Fitting a nanobody to a bacterial transglutaminase-like domain-containing protein

How can a binder cover nonpolar side chains while also satisfying the charged groups beside them? That is the problem at this largely helical site on a bacterial transglutaminase-like domain-containing protein, where leucine, valine and aromatic rings lie among acidic and basic residues. All structures and outcomes here are computed rather than measured, so real binding may differ.

Target sequence: MENELKQTFYCDHGHPDIQAVARSLKAGETDPVAIAKLTFYYVRERFPFGFDLYQRKASETLKQGYGVCWNKSLLLVALLRCNQIPAQFGSIPVRRSFVKPAIGAWYWLANNPFYHCLVHAYLNHRWTIMDVTLDKRTYEAFFLPWGVEWGIDWNGVDDVHLYTESVVGPSVTHPDIDAAINKKMGNTELPKCLAAIGNSYMNRQMWKRAEASATAYAQR

Starting nanobody: EVQLVESGGGLVQAGGSLRLFCAASGFTFDDYITAWLRQAPGKRREWVADIFVLPPPRYADSVKDRFTISRDNAKNTVSLQMNSLKPEDTAIYFCARAKLYDDDGYGLSDDDFDYWGQGTQVTVSS

Backbone model:
Amino acid sequence: MENELKQTFYCDHGHPDIQAVARSLKAGETDPVAIAKLTFYYVRERFPFGFDLYQRKASETLKQGYGVCWNKSLLLVALLRCNQIPAQFGSIPVRRSFVKPAIGAWYWLANNPFYHCLVHAYLNHRWTIMDVTLDKRTYEAFFLPWGVEWGIDWNGVDDVHLYTESVVGPSVTHPDIDAAINKKMGNTELPKCLAAIGNSYMNRQMWKRAEASATAYAQR
Amino acid sequence: EVQLVESGGGLVQAGGSLRLFCAASGFTFDDYITAWLRQAPGKRREWVADIFVLPPPRYADSVKDRFTISRDNAKNTVSLQMNSLKPEDTAIYFCARAKLYDDDGYGLSDDDFDYWGQGTQVTVSS
């Protein structure tokens, strides 16, 4: 388990801010499952879904306050490792149509299969799969209306429901987190300058629509 | 003894600004979410904003972009900067604490908080 607890360049859980959050999430709790569940929902809900670059440290995502599957999965791994819960950065191949609810017609530019990122954590003597990507507002605004059956909750015991017509292979782990991130898990990305501009525009549009959808839902 | 003491309330004209403070004592401040809630006359208490040990904070849609919650660890205080105030912001503002929750993310309800301040009145005149 030493490899699944260690700091890396991108999984920088030695950073003071990561350690401060991890300590507060633990808050005297001794049950690793309870700690992991609190950590899961902290990352899921306090970091709204938002596009950002692959090559981000966990501490940079913490400061940024949002991210997509690779950013939020890495942050979750860092926080879990900081509290001595063995965790691995993983990915699962999905059809690129899976990203269509988030990016619309631009999904044609995504590789197929697209490598969706998630987390494996060692709890109760087994590896449990978690997906922390979609905050509830984004899921309800963009994914649920399309009938996407993707588990956004975690009950502390079972693997996340990784099913639907979109999954085309098994989840795998990346023992060398930094190499996986530098290769973007095999996904394509625009050059950093162009990606940053595109991400900023897409995030603003997406967050506006999510707010409008939440307002319409609350009025129902 | 756990204590949360609000201050900074008052009367202000529409379009004005006000800063509320919550002084926390008697507990490990970093282990809890600190939130602001408000209750207008004849209305249910509503969650306004919250903050954990570090950013990012969260805001109700009705106050987003106008209110800023922040935290001063040296003073064990949480503050709420309220800008562009409207008459509908008139309410008693409460400071409260909660443990982090595992499954909701839509903001916190009254049942989530175990300790409350006495409240501070904010009145926004037109």
């Amino acid at each position: 388990m030493e490899n699944e607890l260690k700091q890396t360049f991108y999984c920088d859980h030695g950073h003071p801010d990561i350690q401060a959050v991890a300590r507060s999430l633990k808050a005297g709790e001794t049950d690793p499952v309870a700690i992991a569940k609190l950590t899961f929902y902290y990352v899921r809900e306090r970091f709204p879904f938002g596009f950002d670059l692959y090559q981000r440290k966990a501490s940079e995502t913490l400061k940024q306050g949002y991210g997509v599957c690779w950013n939020k999965s890495l942050l979750l791994v860092a926080l879990l490792r900081c509290n001595q819960i063995p965790a691995q950065f993983g990915s699962i191949p999905v059809r690129r149509s899976f990203v269509k609810p988030a990016i619309g017609a631009w999904y044609w530019l995504a590789n197929n299969p697209f490598y969706h990122c998630l987390v494996h954590a060692y709890l109760n003597h087994r590896w449990t799969i978690m997906d922390v990507t979609l905050d509830k507002r984004t899921y309800e605004a963009f994914f649920l209306p399309w009938g996407v059956e993707w588990g956004i909750d975690w009950n502390g015991v079972d693997d996340v429901h990784l099913y639907t017509e979109s999954v085309v292979g098994p989840s795998v782990t990346h023992p060398d987190i930094d190499a996986a991130i530098n290769k973007k898990m095999g996904n394509t990305e625009l050059p950093k300058c162009l990606a940053a501009i595109g991400n900023s525009y897409m995030n603003r549009q997406m967050w506006k629509r999510a707010e409008a959808s939440a307002t319409a839902y609350a009025q129902r | 003894e756990v204590q949360l003491v609000e201050s900074g309330g008052g009367l202000v004209q529409a379009g004005g600004s006000l800063r509320l403070f919550c002084a926390a004592s008697g507990f490990t401040f970093d282990d809890y979410i600190t939130a602001w809630l408000r209750q207008a006359p004849g209305k249910r208490r509503e969650w306004v904003a919250d903050i954990f040990v570090l950013p990012p904070p969260r805001y109700a849609d009705s106050v987003k972009d106008r209110f800023t919650i922040s935290r001063d660890n040296a003073k064990n205080t949480v503050s709420l900067q309220m800008n562009s105030l409207k008459p509908e912001d008139t309410a008693i503002y409460f400071c409260a604490r909660a443990k982090l929750y595992d499954d909701d993310g839509y903001g916190l309800s009254d049942d989530d908080f175990d300790y409350w301040g006495q409240g501070t009145q904010v009145t926004v005149s037109s």

Numbering is sequential along each chain and follows no antibody scheme. Each round alters the parent sequence, meaning the best nanobody so far, within its binding loops, CDR1 to CDR3.

Q: In round 1, CDR2 residue Asp50 forms a salt bridge with target Arg46. What does Asp50Trp do?

A: Predicted affinity falls sharply, and the parent sequence stands. The variant has no reliable placement on the target, probably because a bulky, neutral indole cannot replace a carboxylate paired with arginine.

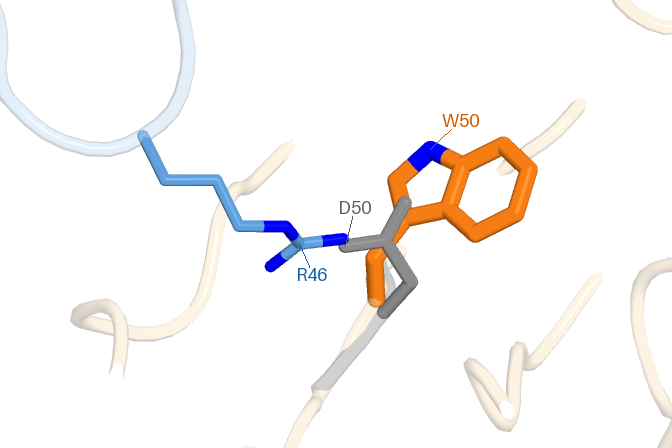
Asp50Trp overlaid on the parent pose near target Arg46, with the old side chain gray, the new one orange and the target blue. Each close-up shows one of several predicted models, with close polar atoms joined by dashes; only those that persist from model to model count as bonds in the text.

Q: Asp31 in CDR1 rests against target loop residue Ala27. How does Asp31Asn fare in round 2?

A: It is expected to reduce affinity and is dropped. The binding arrangement becomes uncertain. Asparagine is nearly the same shape as aspartate, which suggests that the charge matters.

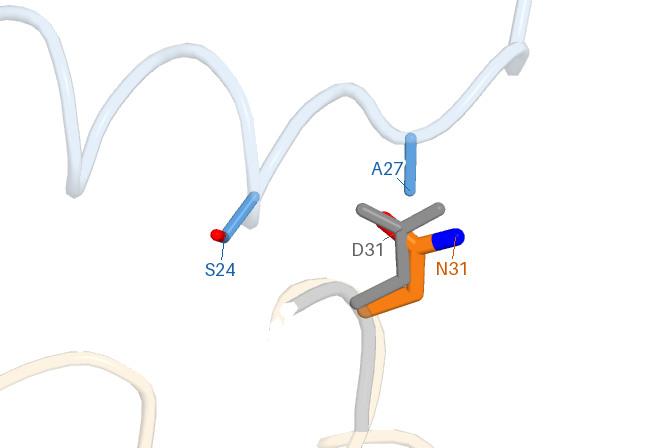
Asp31Asn beside target Ser24 and Ala27.

Q: Round 3 makes Tyr101Met in CDR3, where the tyrosine only grazes target Leu38 and Tyr41. What follows?

A: Predicted affinity rises greatly, and Met101 enters the parent sequence. Methionine merely brushes Leu38, while binder Tyr106 gains packing against target Arg137. A flexible chain may let the loop settle better, though its own contacts explain little.

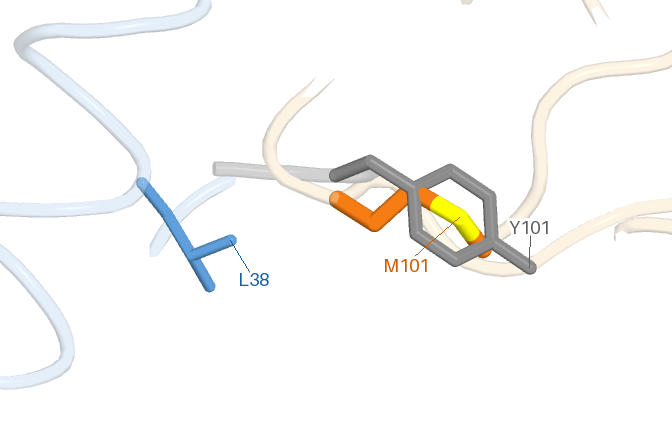
Tyr101Met near target Leu38.

Q: Pro56 in CDR2 sits against target loop residues Phe47 and Gly65. What comes of Pro56Ala in round 4?

A: The substitution is predicted to be very damaging and is discarded. Alanine holds no lasting contact. Binder Leu54 and Leu100 gain packing, but Asp31 loses target Ala27 and binder Phe52 loses target Leu25. The proline ring probably supplies both contact surface and loop shape.

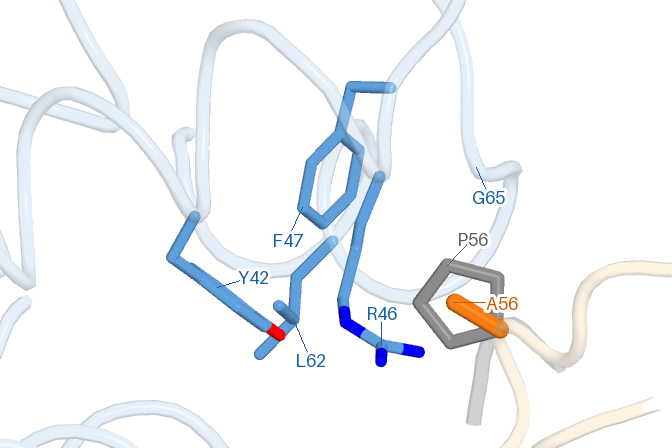
Pro56Ala with target Arg46, Phe47 and Gly65.

Q: Round 5 tries Asp31Ser, replacing the aspartate that meets target Ala27. What is the effect?

A: Predicted affinity falls steeply, so Asp31 stays. Serine scarcely reaches Ala27, and its short, neutral side chain seems a poor stand-in for a carboxylate.

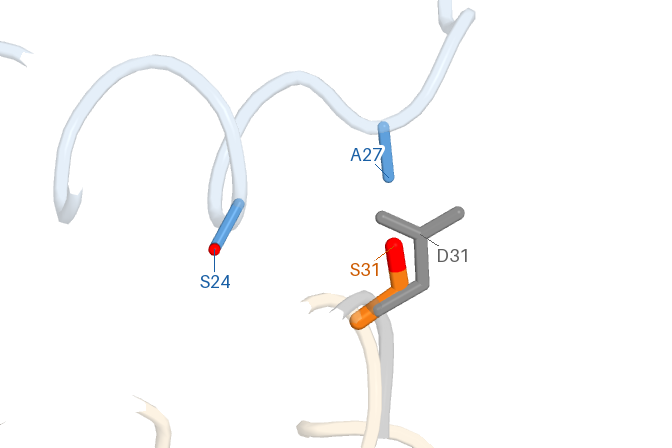
Asp31Ser beside target Ser24 and Ala27.

Q: In round 6, Pro56Trp exchanges the ring lying on target Phe47 and Gly65 for an indole. How does it compare?

A: It is expected to reduce affinity greatly and is not kept. Tryptophan lies against target Lys63, Gln64 and Gly65, leaving Phe47, and the nanobody shifts. It is probably too large for proline's place.

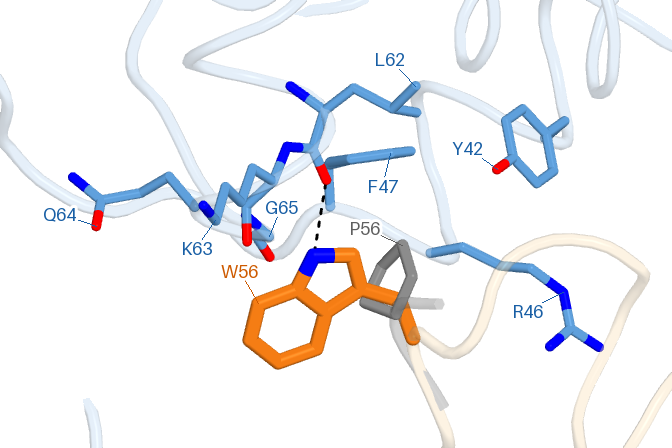
Pro56Trp with target Phe47, Lys63, Gln64 and Gly65.

Q: Round 7 pairs Ile33Leu in CDR1 with Asp104Phe in CDR3. Ile33 lightly touches target Arg46, and Asp104 skims target Glu45 and Lys136. What happens?

A: The pair is predicted to be severely damaging, and neither is retained. No dependable complex emerges. A phenyl ring may suit those charged neighbours poorly, but the two effects cannot be separated.

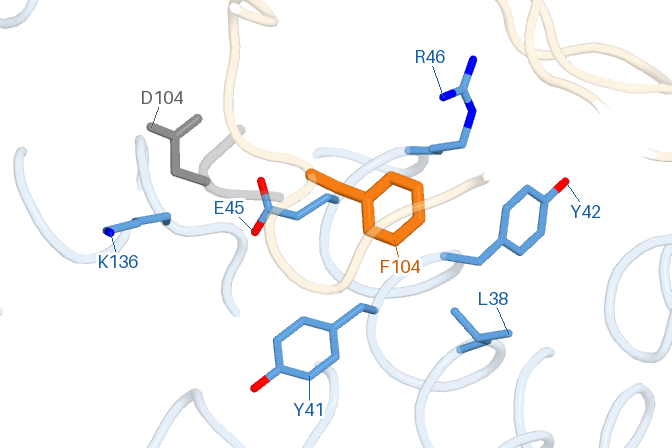
Asp104Phe overlaid on the parent pose near target Tyr41, Glu45 and Lys136.

Q: What does Asp31Ala, at the contact with target Ala27, do in round 8?

A: A large fall in predicted affinity leaves the parent sequence unchanged, and the variant cannot be placed with confidence. Asparagine costs less than serine or alanine, although on an earlier parent, so both size and charge may count here.

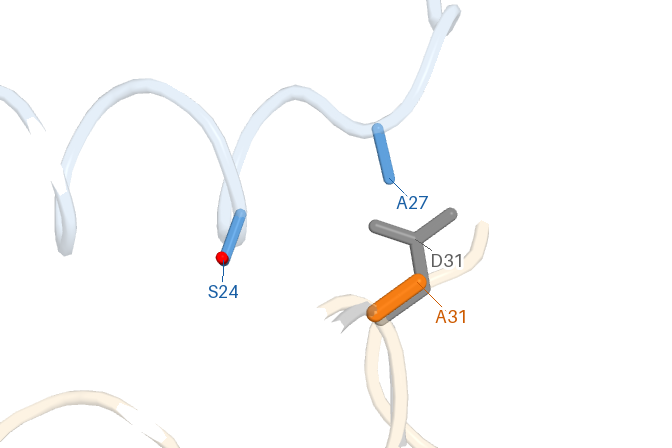
Asp31Ala overlaid on the parent pose beside target Ser24 and Ala27.

Q: Round 9 combines Asp30Gly in CDR1 with Leu54Ala in CDR2. The Asp30 backbone hydrogen-bonds to target Ser24, while Leu54 leans on target helix residues Asp17 and Val21. What results?

A: Predicted affinity falls, and the pair is set aside. Glycine keeps the backbone bond, but alanine only brushes Val21. Binder Val53 and Leu100 gain packing, while Asp31 loses target Ala27. Glycine may loosen CDR1, though this round isolates neither substitution.

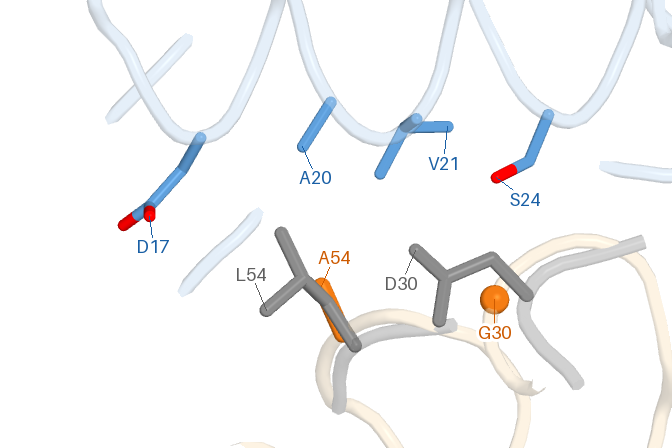
Leu54Ala and Asp30Gly with target Asp17, Val21 and Ser24.

Q: Val53 in CDR2 nestles against target Val21 and Ser24. How does Val53Thr fare in round 10?

A: It is expected to reduce affinity substantially, so valine remains. Threonine meets target Ala20 and hydrogen-bonds to Ser24, but Val21 packing goes, and binder Phe52 loses target Leu25. The new bond apparently cannot repay the lost nonpolar contact.

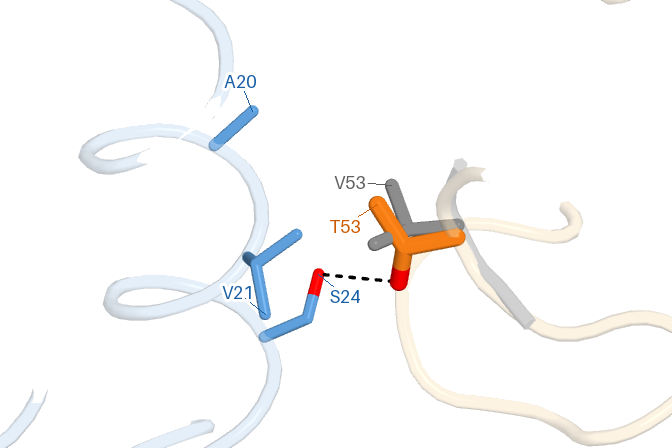
Val53Thr against target Ala20, Val21 and Ser24.

Q: Pro55 in CDR2 makes only glancing contact with target Tyr42 and Leu62. What does Pro55Gly bring in round 11?

A: It is predicted to be advantageous and is carried forward. Glycine lightly touches those residues and target Phe47. The binder's Leu54 backbone now hydrogen-bonds to Tyr42, and its framework Lys64 pairs with target Glu211, although Phe52 and Val53 lose some packing. Added flexibility may let the backbone turn toward the tyrosine.

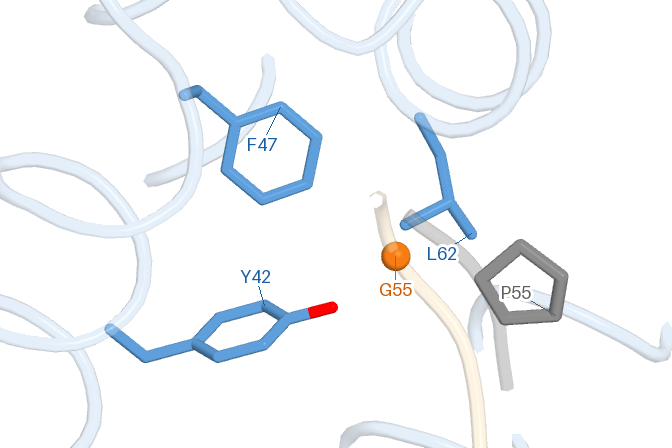
Pro55Gly near target Tyr42, Phe47 and Leu62.

Q: Asp110 in CDR3 has no persistent partner on the target. What about Asp110Glu in round 12?

A: The substitution is predicted to be tolerated, with no clear gain, and is not adopted. Glutamate also finds no partner, and binder Leu100 loses its contact with target Leu25. Keeping the same charge outside the interface plausibly changes little.

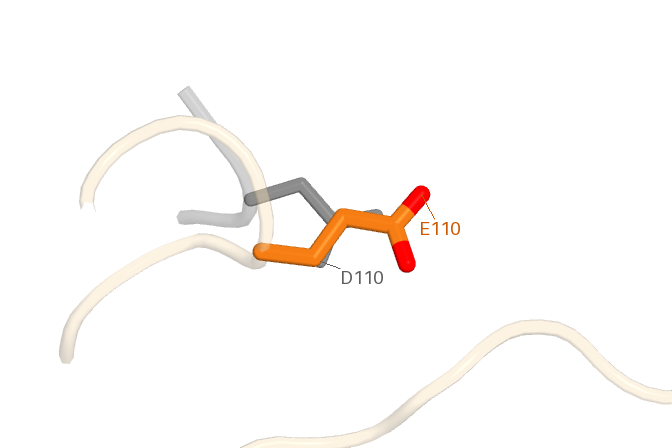
Asp110Glu, with no target residue close enough to draw.

Q: By round 13, Leu100 in CDR3 lies against target Leu25 and Tyr42. How does Leu100Pro compare?

A: It is expected to enhance affinity and joins the parent sequence. Proline keeps only Leu25, but binder Phe52 regains that residue too, and the Pro56 backbone hydrogen-bonds to target Arg46. A stiffer CDR3 may help seat the neighbouring loop.

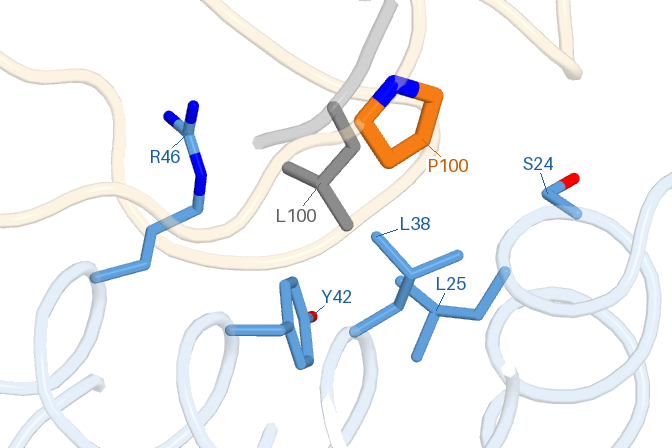
Leu100Pro with target Leu25, Tyr42 and Arg46.

Q: Tyr106 in CDR3 rests on target Arg137 and hydrogen-bonds to target Glu140. What does Tyr106Ser do in round 14?

A: Predicted affinity holds about level, and the parent sequence keeps tyrosine. Serine hydrogen-bonds to target Lys136 instead, while binder Asp103 loses its packing against target Glu45. The new bond may offset the losses.

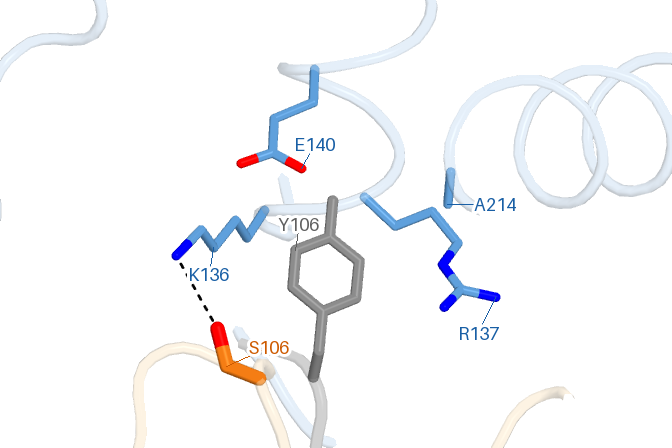
Tyr106Ser near target Lys136, Arg137 and Glu140.

Q: Pro56 now touches target Arg46, Phe47 and Gly65, with its backbone bonded to Arg46. What follows from Pro56Gly in round 15?

A: Predicted affinity falls heavily, and proline stays. The variant finds no trustworthy orientation. With alanine and tryptophan also faring badly, this position appears to need a compact, rigid ring.

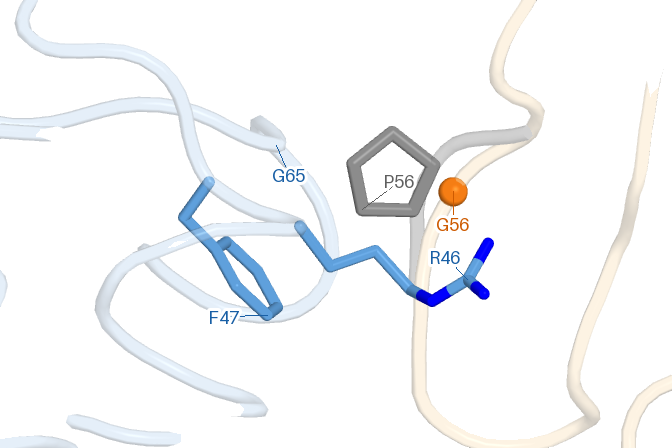
Pro56Gly overlaid on the parent pose beside target Arg46, Phe47 and Gly65.

Q: Round 16 combines Leu54Ala and Tyr106Ser. Leu54 contacts target Asp17 and Val21 and bonds through its backbone to Tyr42, while Tyr106 engages target Arg137 and Glu140. What is the outcome?

A: Predicted affinity rises, and both are kept. Ala54 retains Asp17 and the Tyr42 bond, and Ser106 bonds to target Lys136. Binder Val53, Asp61 and Asp104 gain contacts with target Ala20, Glu211 and Arg44 respectively, while Pro56 loses Arg46. Since Tyr106Ser alone is neutral, Leu54Ala probably helps, at least alongside serine, perhaps by letting CDR2 approach the helix. The loss in round 9 may therefore reflect Asp30Gly or the different parent sequence.

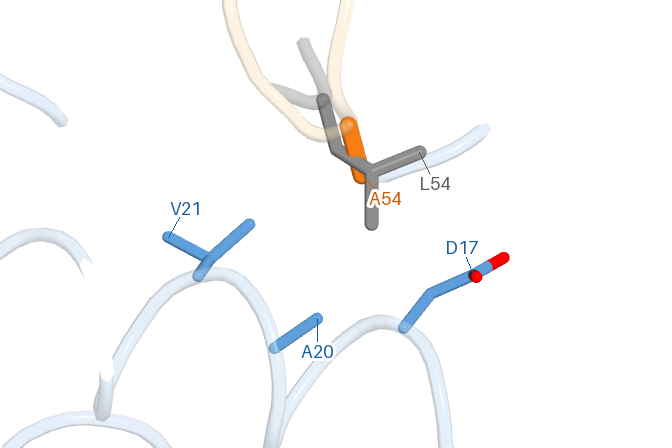
Leu54Ala against target Asp17, Ala20 and Val21.

The best design overall carries Leu54Ala, Pro55Gly, Leu100Pro, Tyr101Met and Tyr106Ser, and its predicted affinity is far above that of the starting nanobody.

Final sequence: EVQLVESGGGLVQAGGSLRLFCAASGFTFDDYITAWLRQAPGKRREWVADIFVAGPPRYADSVKDRFTISRDNAKNTVSLQMNSLKPEDTAIYFCARAKPMDDDGSGLSDDDFDYWGQGTQVTVSS

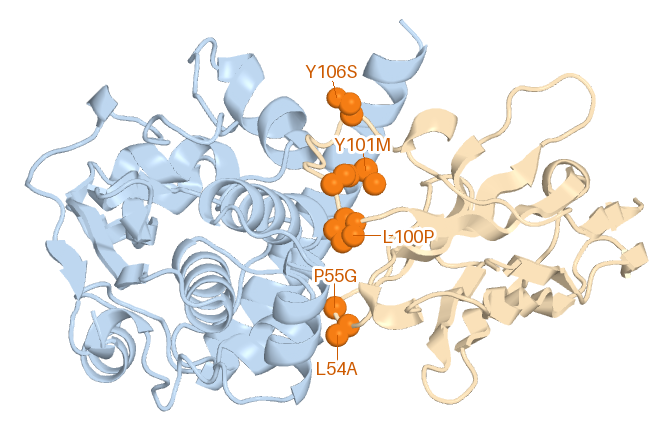
The final complex, with the target pale blue, the binder pale orange and the side chains that differ from the start as orange spheres.

Against this target, the predictions favor a compact nonpolar centre: binder Phe52 on target Leu25 and Tyr42, Val53 on Ala20 and Val21, and Pro56 on Phe47 and Gly65. They prefer glycine at binder position 55, proline at 100 and methionine at 101, with alanine at 54 when serine occupies 106.

Around that centre they favor acidic binder residues, especially Asp50 facing target Arg46 and Asp31 beside target Ala27. Binder Asp61 and Asp102 also form modelled salt bridges with target Arg137 and Lys37, although they, like Phe52, are never varied. The changes to avoid are removing the carboxylate at 31 or 50, putting a hydroxyl at 53, and trading Pro56 for something smaller or much bulkier.